Side-chain replacements in a minibinder against a DUF6985 domain-containing protein

The target was a DUF6985 domain-containing protein from Bacillota, modelled with this sequence: MKMINDDLFGKLEYKNNFWRGKTTIRMFESKKEIRLSVDAHEDADFSKIQKEAFQNFIDNMEDIINEAEKQVYEYYEDNYEEYRDMLGNKLEADNFAPKIETIPELKKLVKPTELIVRRVRKNGKRRLGLICDVSWDIEDGLGIKIENEIVEEVGYQDIVL

The starting design was a minibinder of 89 residues: GVSPELLARHETSRQRNKALFRQAWAIGEPALSPEQLEELIDSLRTTARLNRRVAAGRGVSPGDRDAYRRDANAREESAEYYADILAAQ

Backbone model:
Amino acid sequence: MKMINDDLFGKLEYKNNFWRGKTTIRMFESKKEIRLSVDAHEDADFSKIQKEAFQNFIDNMEDIINEAEKQVYEYYEDNYEEYRDMLGNKLEADNFAPKIETIPELKKLVKPTELIVRRVRKNGKRRLGLICDVSWDIEDGLGIKIENEIVEEVGYQDIVL
Amino acid sequence: GVSPELLARHETSRQRNKALFRQAWAIGEPALSPEQLEELIDSLRTTARLNRRVAAGRGVSPGDRDAYRRDANAREESAEYYADILAAQ
């Protein structure tokens, strides 16, 4: 069992090809401690760009999360009828994929669980993924792709894995 | 190919896991009992093991094999998440 205390990321344990710790975010008017996962080799080879990604996220969290909330809302509005059809009956659809009218109503439907600091690729972008459990798709979840502090895509959780 | 029995066990396990996720959602994570957490963890790990058995089947395409393995990895990660919650109680 490998454990370190990183100056930026805090206490981390190496598990399943990630350095795992915890971080706190505020999303949908709720402060929540979620899992932090830094995608790196077990020698803790964190790049400068990975460190900048996390630091910039912490420093700009309100703006990045506000934009993420908007894009999750848009994603849900564009797709919830299809999710209702997949659920197959009105009772389950009303419970787990309801029609909503406002962003705050997502609080009951979306639960952030993990922030991933992804490996740097050739283009040098600062790459994060925010993973959420969602009521409307418990199996595939939700992924929020964040690059250079911009929310680039909302989709299934696998877009950030 | 993969036996009909294995595919049926996999589907039964997947549906059990889905039902336990829905139950956990309705209750809320802070209110989950140790027994509920244990059941959810077990369902995740069981479904992941069956995913890997299906992936190992003869005649499974490389693409399908990869999909089953990624799904197994995701369920194992989720099981670890809930195991951490259980250990903190």

The site combined nonpolar target side chains, including Phe96, Leu109 and Ile138, with acidic and basic ones. On the binder's first helix, Phe21 rested against target Ile138, and Trp25 lay among target Phe96, Leu109, Lys111, Asp133, Val134 and Ser135. Binder Arg14 and Arg22 formed salt bridges with target Glu139 and Glu92, respectively. On the binder's third helix, Arg75 also paired with target Glu139, and Glu77 with target Arg20 and Arg35.

None of these binders was made or assayed, so all structures and binding outcomes are computed predictions.

(1) Phe21→Gly, Trp25→Asp and Glu29→Gln in the binder gave a design predicted to bind far more poorly than the start. It could not be placed reliably on the target. Removing two aromatic rings from the first helix probably cost much of its nonpolar contact, although that effect could not be separated from the replacement of loop residue Glu29, which had only grazed target Lys32.

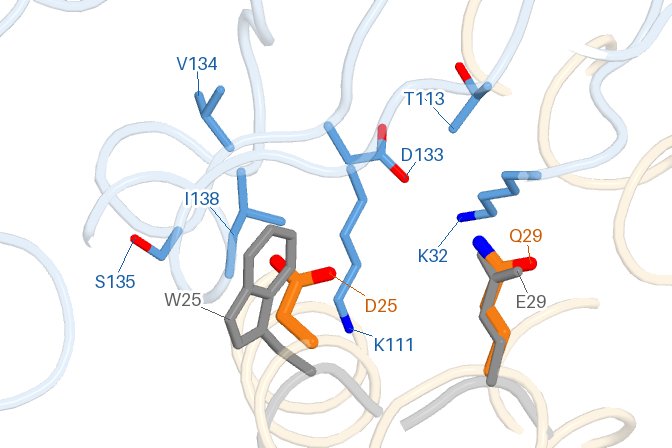
Binder Trp25→Asp and Glu29→Gln, with old side chains in gray, new ones in orange, and target residues including Lys32, Lys111 and Asp133 in blue. Throughout, dashed lines are the polar contacts of just the one model drawn; the discussion ignores those that don't recur across predictions.

(2) Glu80→Gln, on the binder's third helix, was read as a probable gain in predicted affinity. The glutamate had lain against target Lys15, whereas the glutamine had no lasting partner. Elsewhere, binder Lys18 gained a salt bridge with target Glu139, and binder Glu77 no longer sat close to the like charge of target Glu114, suggesting an indirect benefit. This became the best design so far.

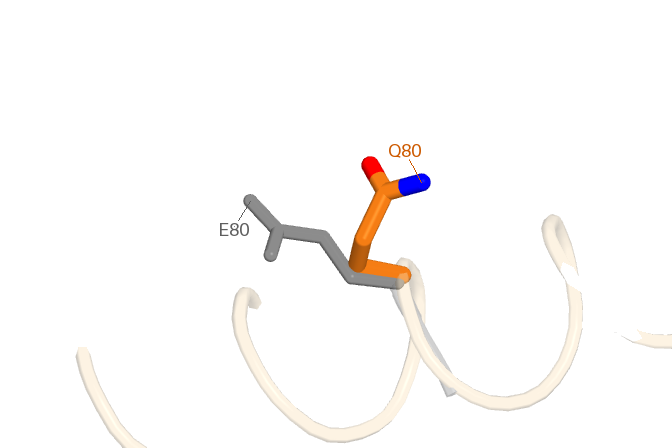
Binder Glu80→Gln, with no target residue near enough to be drawn.

(3) The binder received Lys18→Arg, Phe21→Tyr and Glu29→Arg, and the computed outcome was a steep decline from design 2. Lys18 had paired with target Glu139, Phe21 had covered target Ile138, and Glu29 had brushed target Lys111. A hydroxyl beside isoleucine or a positive charge beside lysine might have been unfavorable, but no dependable model of the complex emerged to show this.

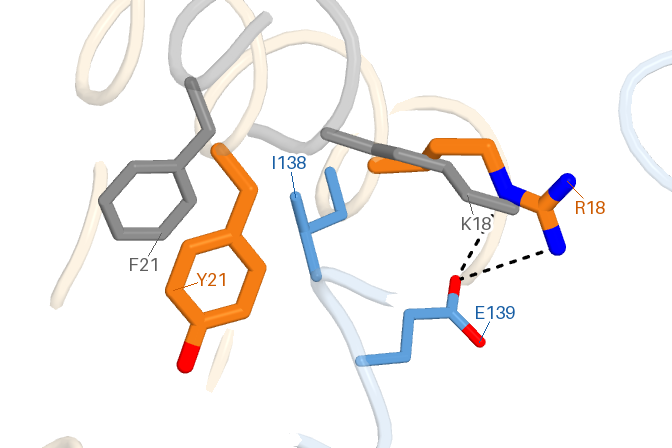
Binder Lys18→Arg and Phe21→Tyr beside target Ile138 and Glu139.

(4) Predicted binding after Asp71→Ser was weaker than for design 2. Neither side chain at this third-helix position touched the target consistently. The binder shifted, gaining a hydrogen bond from its Tyr81 to target Lys32 but losing the links from its Lys18 to target Glu139 and its Glu77 to target Asn16. The cost appeared to lie in this rearrangement.

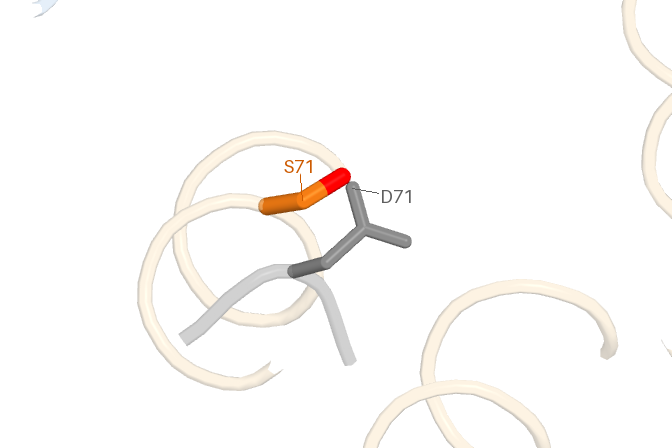
Binder Asp71→Ser, with no target residue in drawing range.

(5) The modelled effect of Arg22→Leu, Glu29→Asp and Asn73→Thr was to reduce binding sharply. Binder Arg22 had contacted target Glu92 and Phe96, and binder Asn73 had leaned on target Asn16. Leucine could not preserve the salt bridge, but the variant's placement was too uncertain to assign the loss to any one replacement. Design 2 remained the best design so far.

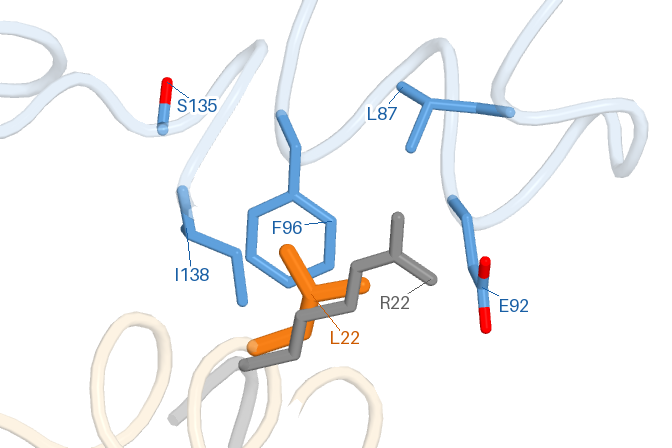
Binder Arg22→Leu among target Leu87, Glu92, Phe96 and Ile138.

(6) With Arg14→Lys, Arg22→Phe and Glu77→Asp, the binder was predicted to underperform design 2. No trustworthy bound arrangement was found. Lysine and aspartate kept the original charges but shortened their reach, possibly straining the salt bridges to target Glu139, Arg20 and Arg35, while phenylalanine removed the charge that had faced target Glu92.

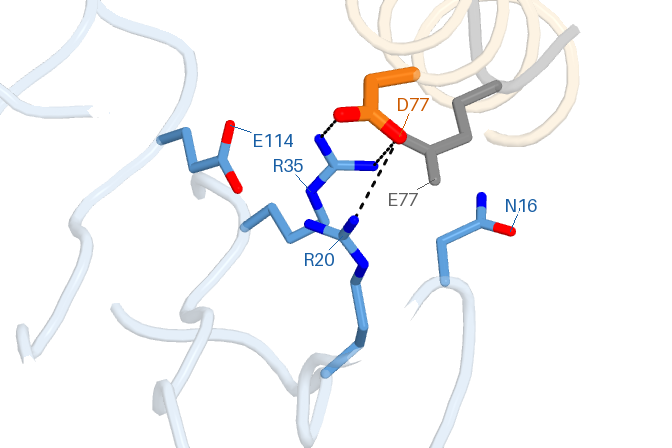
Binder Glu77→Asp near target Asn16, Arg20, Arg35 and Glu114.

(7) Glu77→Phe alone gave what was expected to be a poorer binder than design 2. The glutamate had made a hydrogen bond to target Asn16 and salt bridges to target Arg20 and Arg35. In a shifted complex, the ring lay against target Phe18, Arg20, Glu114 and Leu161, and the residue's backbone hydrogen-bonded to target Arg35. The new packing apparently did not repay the lost ion pairs, which included that of binder Lys18 with target Glu139.

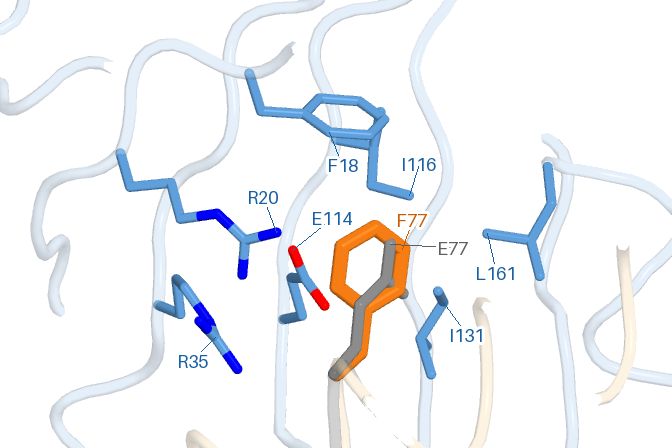
Binder Glu77→Phe among target Phe18, Arg20, Arg35, Glu114 and Leu161.

(8) For Arg22→Leu, Ile27→Met and Glu77→Arg, the prediction pointed to a loss in affinity against design 2. Binder Leu22 kept contact with target Phe96 but not Glu92, and binder position 27 stayed out of the interface. As the binder moved, its Arg77 reached target Gln157 and Leu161 but also approached target Arg35, plausibly turning an attraction into a repulsion.

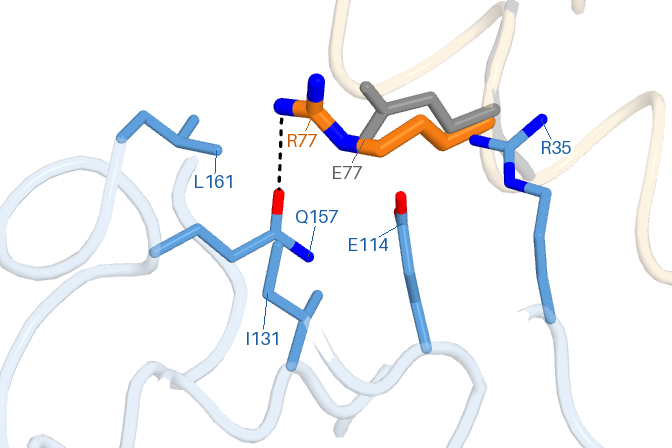
Binder Glu77→Arg near target Arg35, Gln157 and Leu161.

(9) Ser43→Ala, Asn51→Arg and Glu77→Arg were introduced together, and modelled binding declined relative to design 2. The first two, on the binder's second helix, had no stable target contact before or after. In the repositioned binder, Arg77 lay along target Ile131 and Leu161 and hydrogen-bonded to target Gln157. Losing the salt bridges of binder Glu77 and Lys18 may have outweighed these contacts.

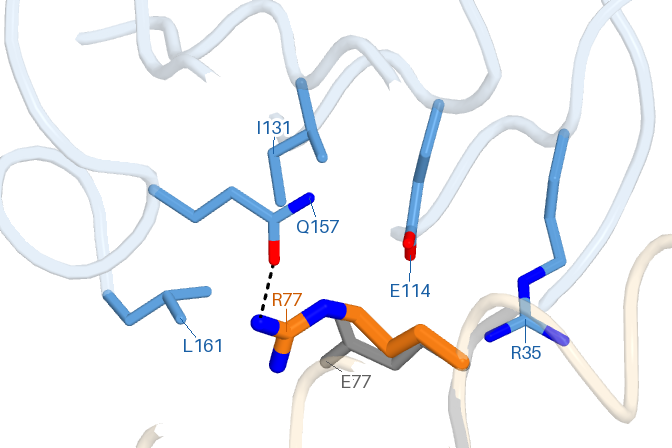
Binder Glu77→Arg beside target Ile131, Gln157 and Leu161.

(10) Computed binding after Arg22→Val, Ala26→Ser and Arg75→Asp was far weaker than for design 2. The model gave no clear placement. Binder Ala26 had scarcely met target Phe96, but the two arginines had paired with target Glu92 and Glu139. Removing both, and putting an acid where one had faced a glutamate, probably spoiled the charge match.

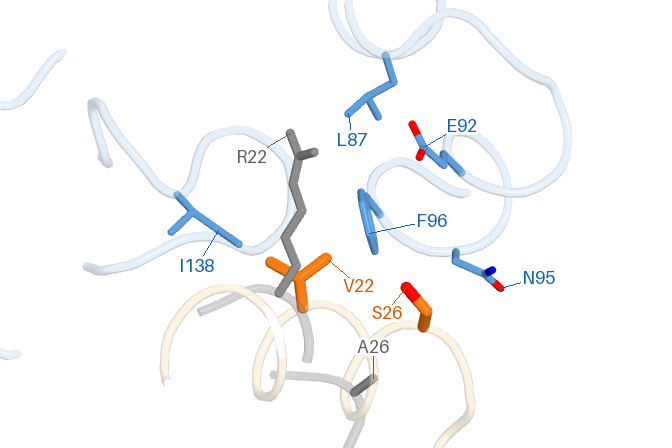
Binder Arg22→Val and Ala26→Ser near target Glu92, Asn95 and Phe96.

(11) The net effect of Phe21→Leu, Leu44→Val and Glu77→Arg was to leave predicted binding about as it was. Binder Leu21 still covered target Ile138, binder position 44 remained away from the target, and binder Arg77 traded the glutamate's polar contacts for packing on target Leu161. The shifted complex also brought like charges together, so the contacts did not readily explain the tie. Design 2 was retained.

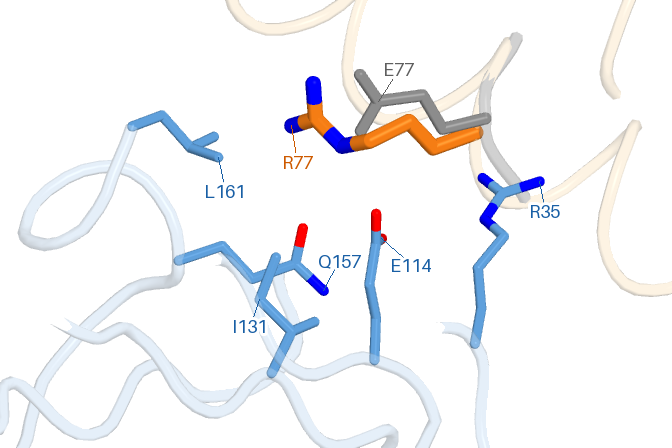
Binder Glu77→Arg with target Arg35, Glu114 and Leu161.

(12) Assessed with Arg22→Leu alone, the binder was predicted to perform like design 2. Leucine gave up the salt bridge to target Glu92, kept contact with target Phe96 and added target Ile138, so nonpolar packing seemed able to compensate. This suggested that the losses in designs 5 and 8 involved their other replacements. The leucine was not carried forward.

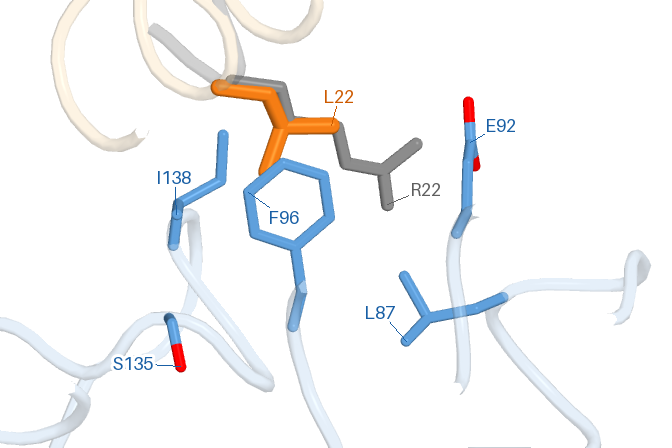
Binder Arg22→Leu beside target Glu92, Phe96 and Ile138.

(13) Arg22→Asn, Ala26→Tyr and Glu77→Asp yielded a much poorer predicted binder than design 2. Its position on the target was unresolved. A short polar residue and a bulky ring near target Phe96, or a shorter acid opposite target Arg20 and Arg35, could each have contributed.

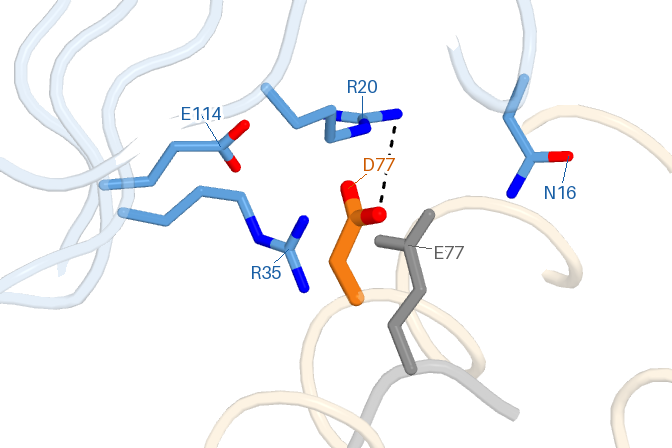
Binder Glu77→Asp with target Asn16, Arg20 and Arg35.

(14) Glu29→Asp, Asp71→Ser and Glu77→Phe were read as a large gain in predicted affinity over design 2. The binder shifted, and where its Glu29 had only skimmed target Lys111, Asp29 formed salt bridges with target Lys32 and Lys111. Binder Ser71 gained a hydrogen bond to target Glu139, binder Phe77 exchanged polar contacts for packing on target Glu114, Ile131 and Leu161, and binder Arg70 paired with target Asp140. Since the serine and phenylalanine had each been unfavorable alone, the gain seemed to depend on the combination. All three were carried forward in the new best design so far.

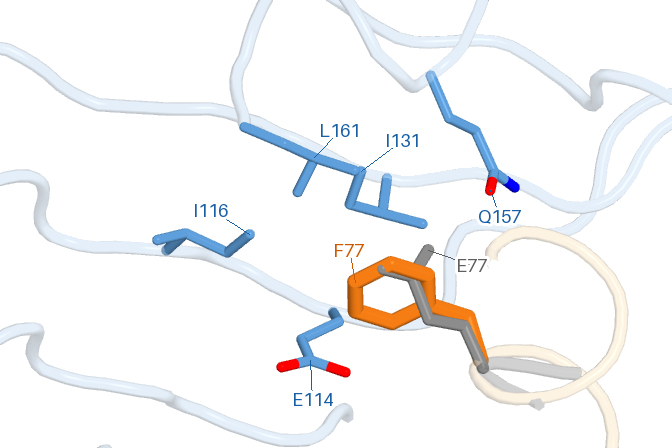
Binder Glu77→Phe among target Glu114, Ile131 and Leu161.

(15) Arg22→Phe, Phe77→Lys and Gln80→Asp were made in design 14, and the computed outcome was an improvement. Binder Phe22 replaced a salt bridge with packing across target Leu87, Glu92 and Phe96, while binder Lys18 took over the pairing with target Glu92. Binder Lys77 left target Ile131 and Leu161 but formed a salt bridge with target Glu114, and binder Asp80 paired with target Arg35, which the glutamine had simply touched. Better charge matching and broader packing may both have helped. This became the best design so far.

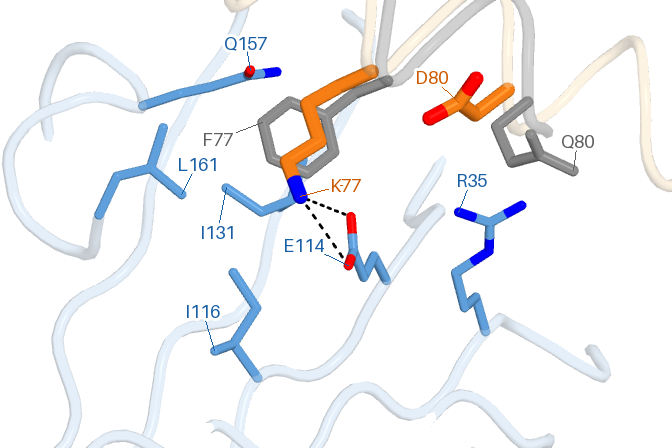
Binder Phe77→Lys and Gln80→Asp near target Arg35, Glu114 and Leu161.

(16) Modelled binding after Phe21→Leu, Phe22→Arg and Arg70→Ala was weaker than for design 15. Binder Leu21 kept target Ile138 but exchanged target Asp133 for Glu139, and binder Arg22 regained its salt bridge with target Glu92 while losing target Leu87. Binder Arg70 had spanned target Asp140, Tyr156 and Asp158, of which alanine reached only the last. Reduced packing and the lost pairing with target Asp140 were plausible causes, though neither was isolated.

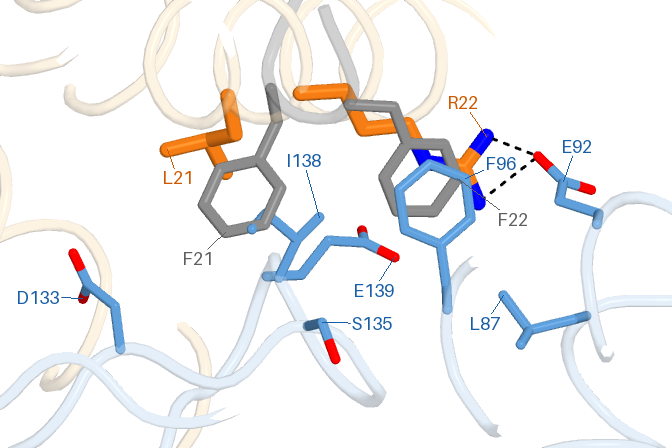
Binder Phe22→Arg and Phe21→Leu among target Leu87, Glu92, Phe96, Asp133 and Ile138.

(17) The expected effect of Phe21→Arg, Arg75→Lys and Lys77→Tyr was to reduce binding relative to design 15. Binder Arg21 paired with target Asp133 and still touched target Ile138, while the salt bridge from binder position 75 moved from target Glu139 to Asp140. Binder Tyr77 offered hydrogen bonds to target Arg20 and Glu114 in place of an ion pair. The accompanying shift separated binder Phe22 from target Leu87 and Glu92 and broke the salt bridge of binder Lys18, perhaps outweighing the new polar contacts.

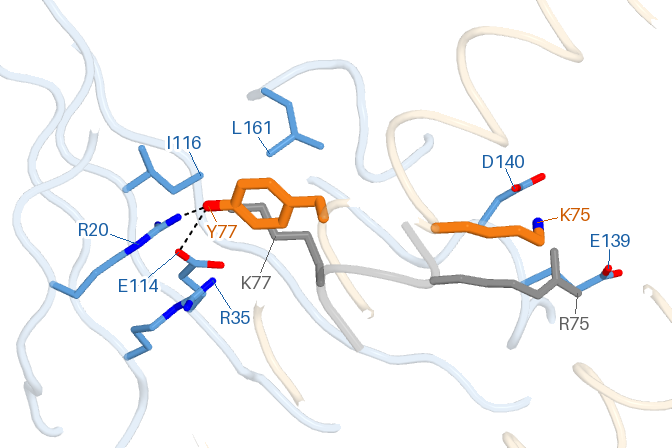
Binder Lys77→Tyr and Arg75→Lys near target Arg20, Glu114, Glu139 and Asp140.

Design 15 was the best overall, with a confidently modelled interface and far better predicted binding than the start. It carried Arg22→Phe, Glu29→Asp, Asp71→Ser, Glu77→Lys and Glu80→Asp, giving this sequence: GVSPELLARHETSRQRNKALFFQAWAIGDPALSPEQLEELIDSLRTTARLNRRVAAGRGVSPGDRDAYRRSANAREKSADYYADILAAQ

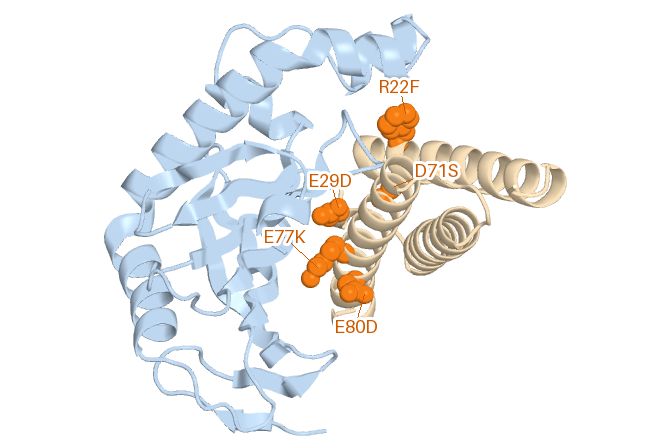
The whole final complex, with the target in pale blue, the binder in pale orange and side chains that differ from the start as orange spheres.

Taken together, the predictions favored an aromatic face on the binder's first helix: Phe21 on target Asp133 and Ile138, Phe22 on target Leu87 and Phe96, and Trp25 among target Phe96, Leu109, Lys111 and Val134. Leucine could stand in for arginine at binder position 22, and for phenylalanine at position 21 in one combination.

Around this face, they favored complementary charges. Basic binder residues met target acids, with Arg14 and Arg75 at Glu139, Lys18 at Glu92, Arg70 at Asp140 and Lys77 at Glu114. Binder Asp29 met target Lys32 and Lys111, and binder Asp80 and Asp84 met target Arg35. Binder Ser71, Ser78, Tyr81 and Tyr82 added hydrogen bonds. The preferences at binder positions 71 and 77 depended on the accompanying replacements.

The predictions disfavored designs that removed binder Trp25 or Arg70, put glycine or a more polar side chain at position 21, shortened Glu77 to aspartate, or replaced Arg14 or Arg75. Each of those changes came with others, so these cautions apply most firmly to the combinations examined.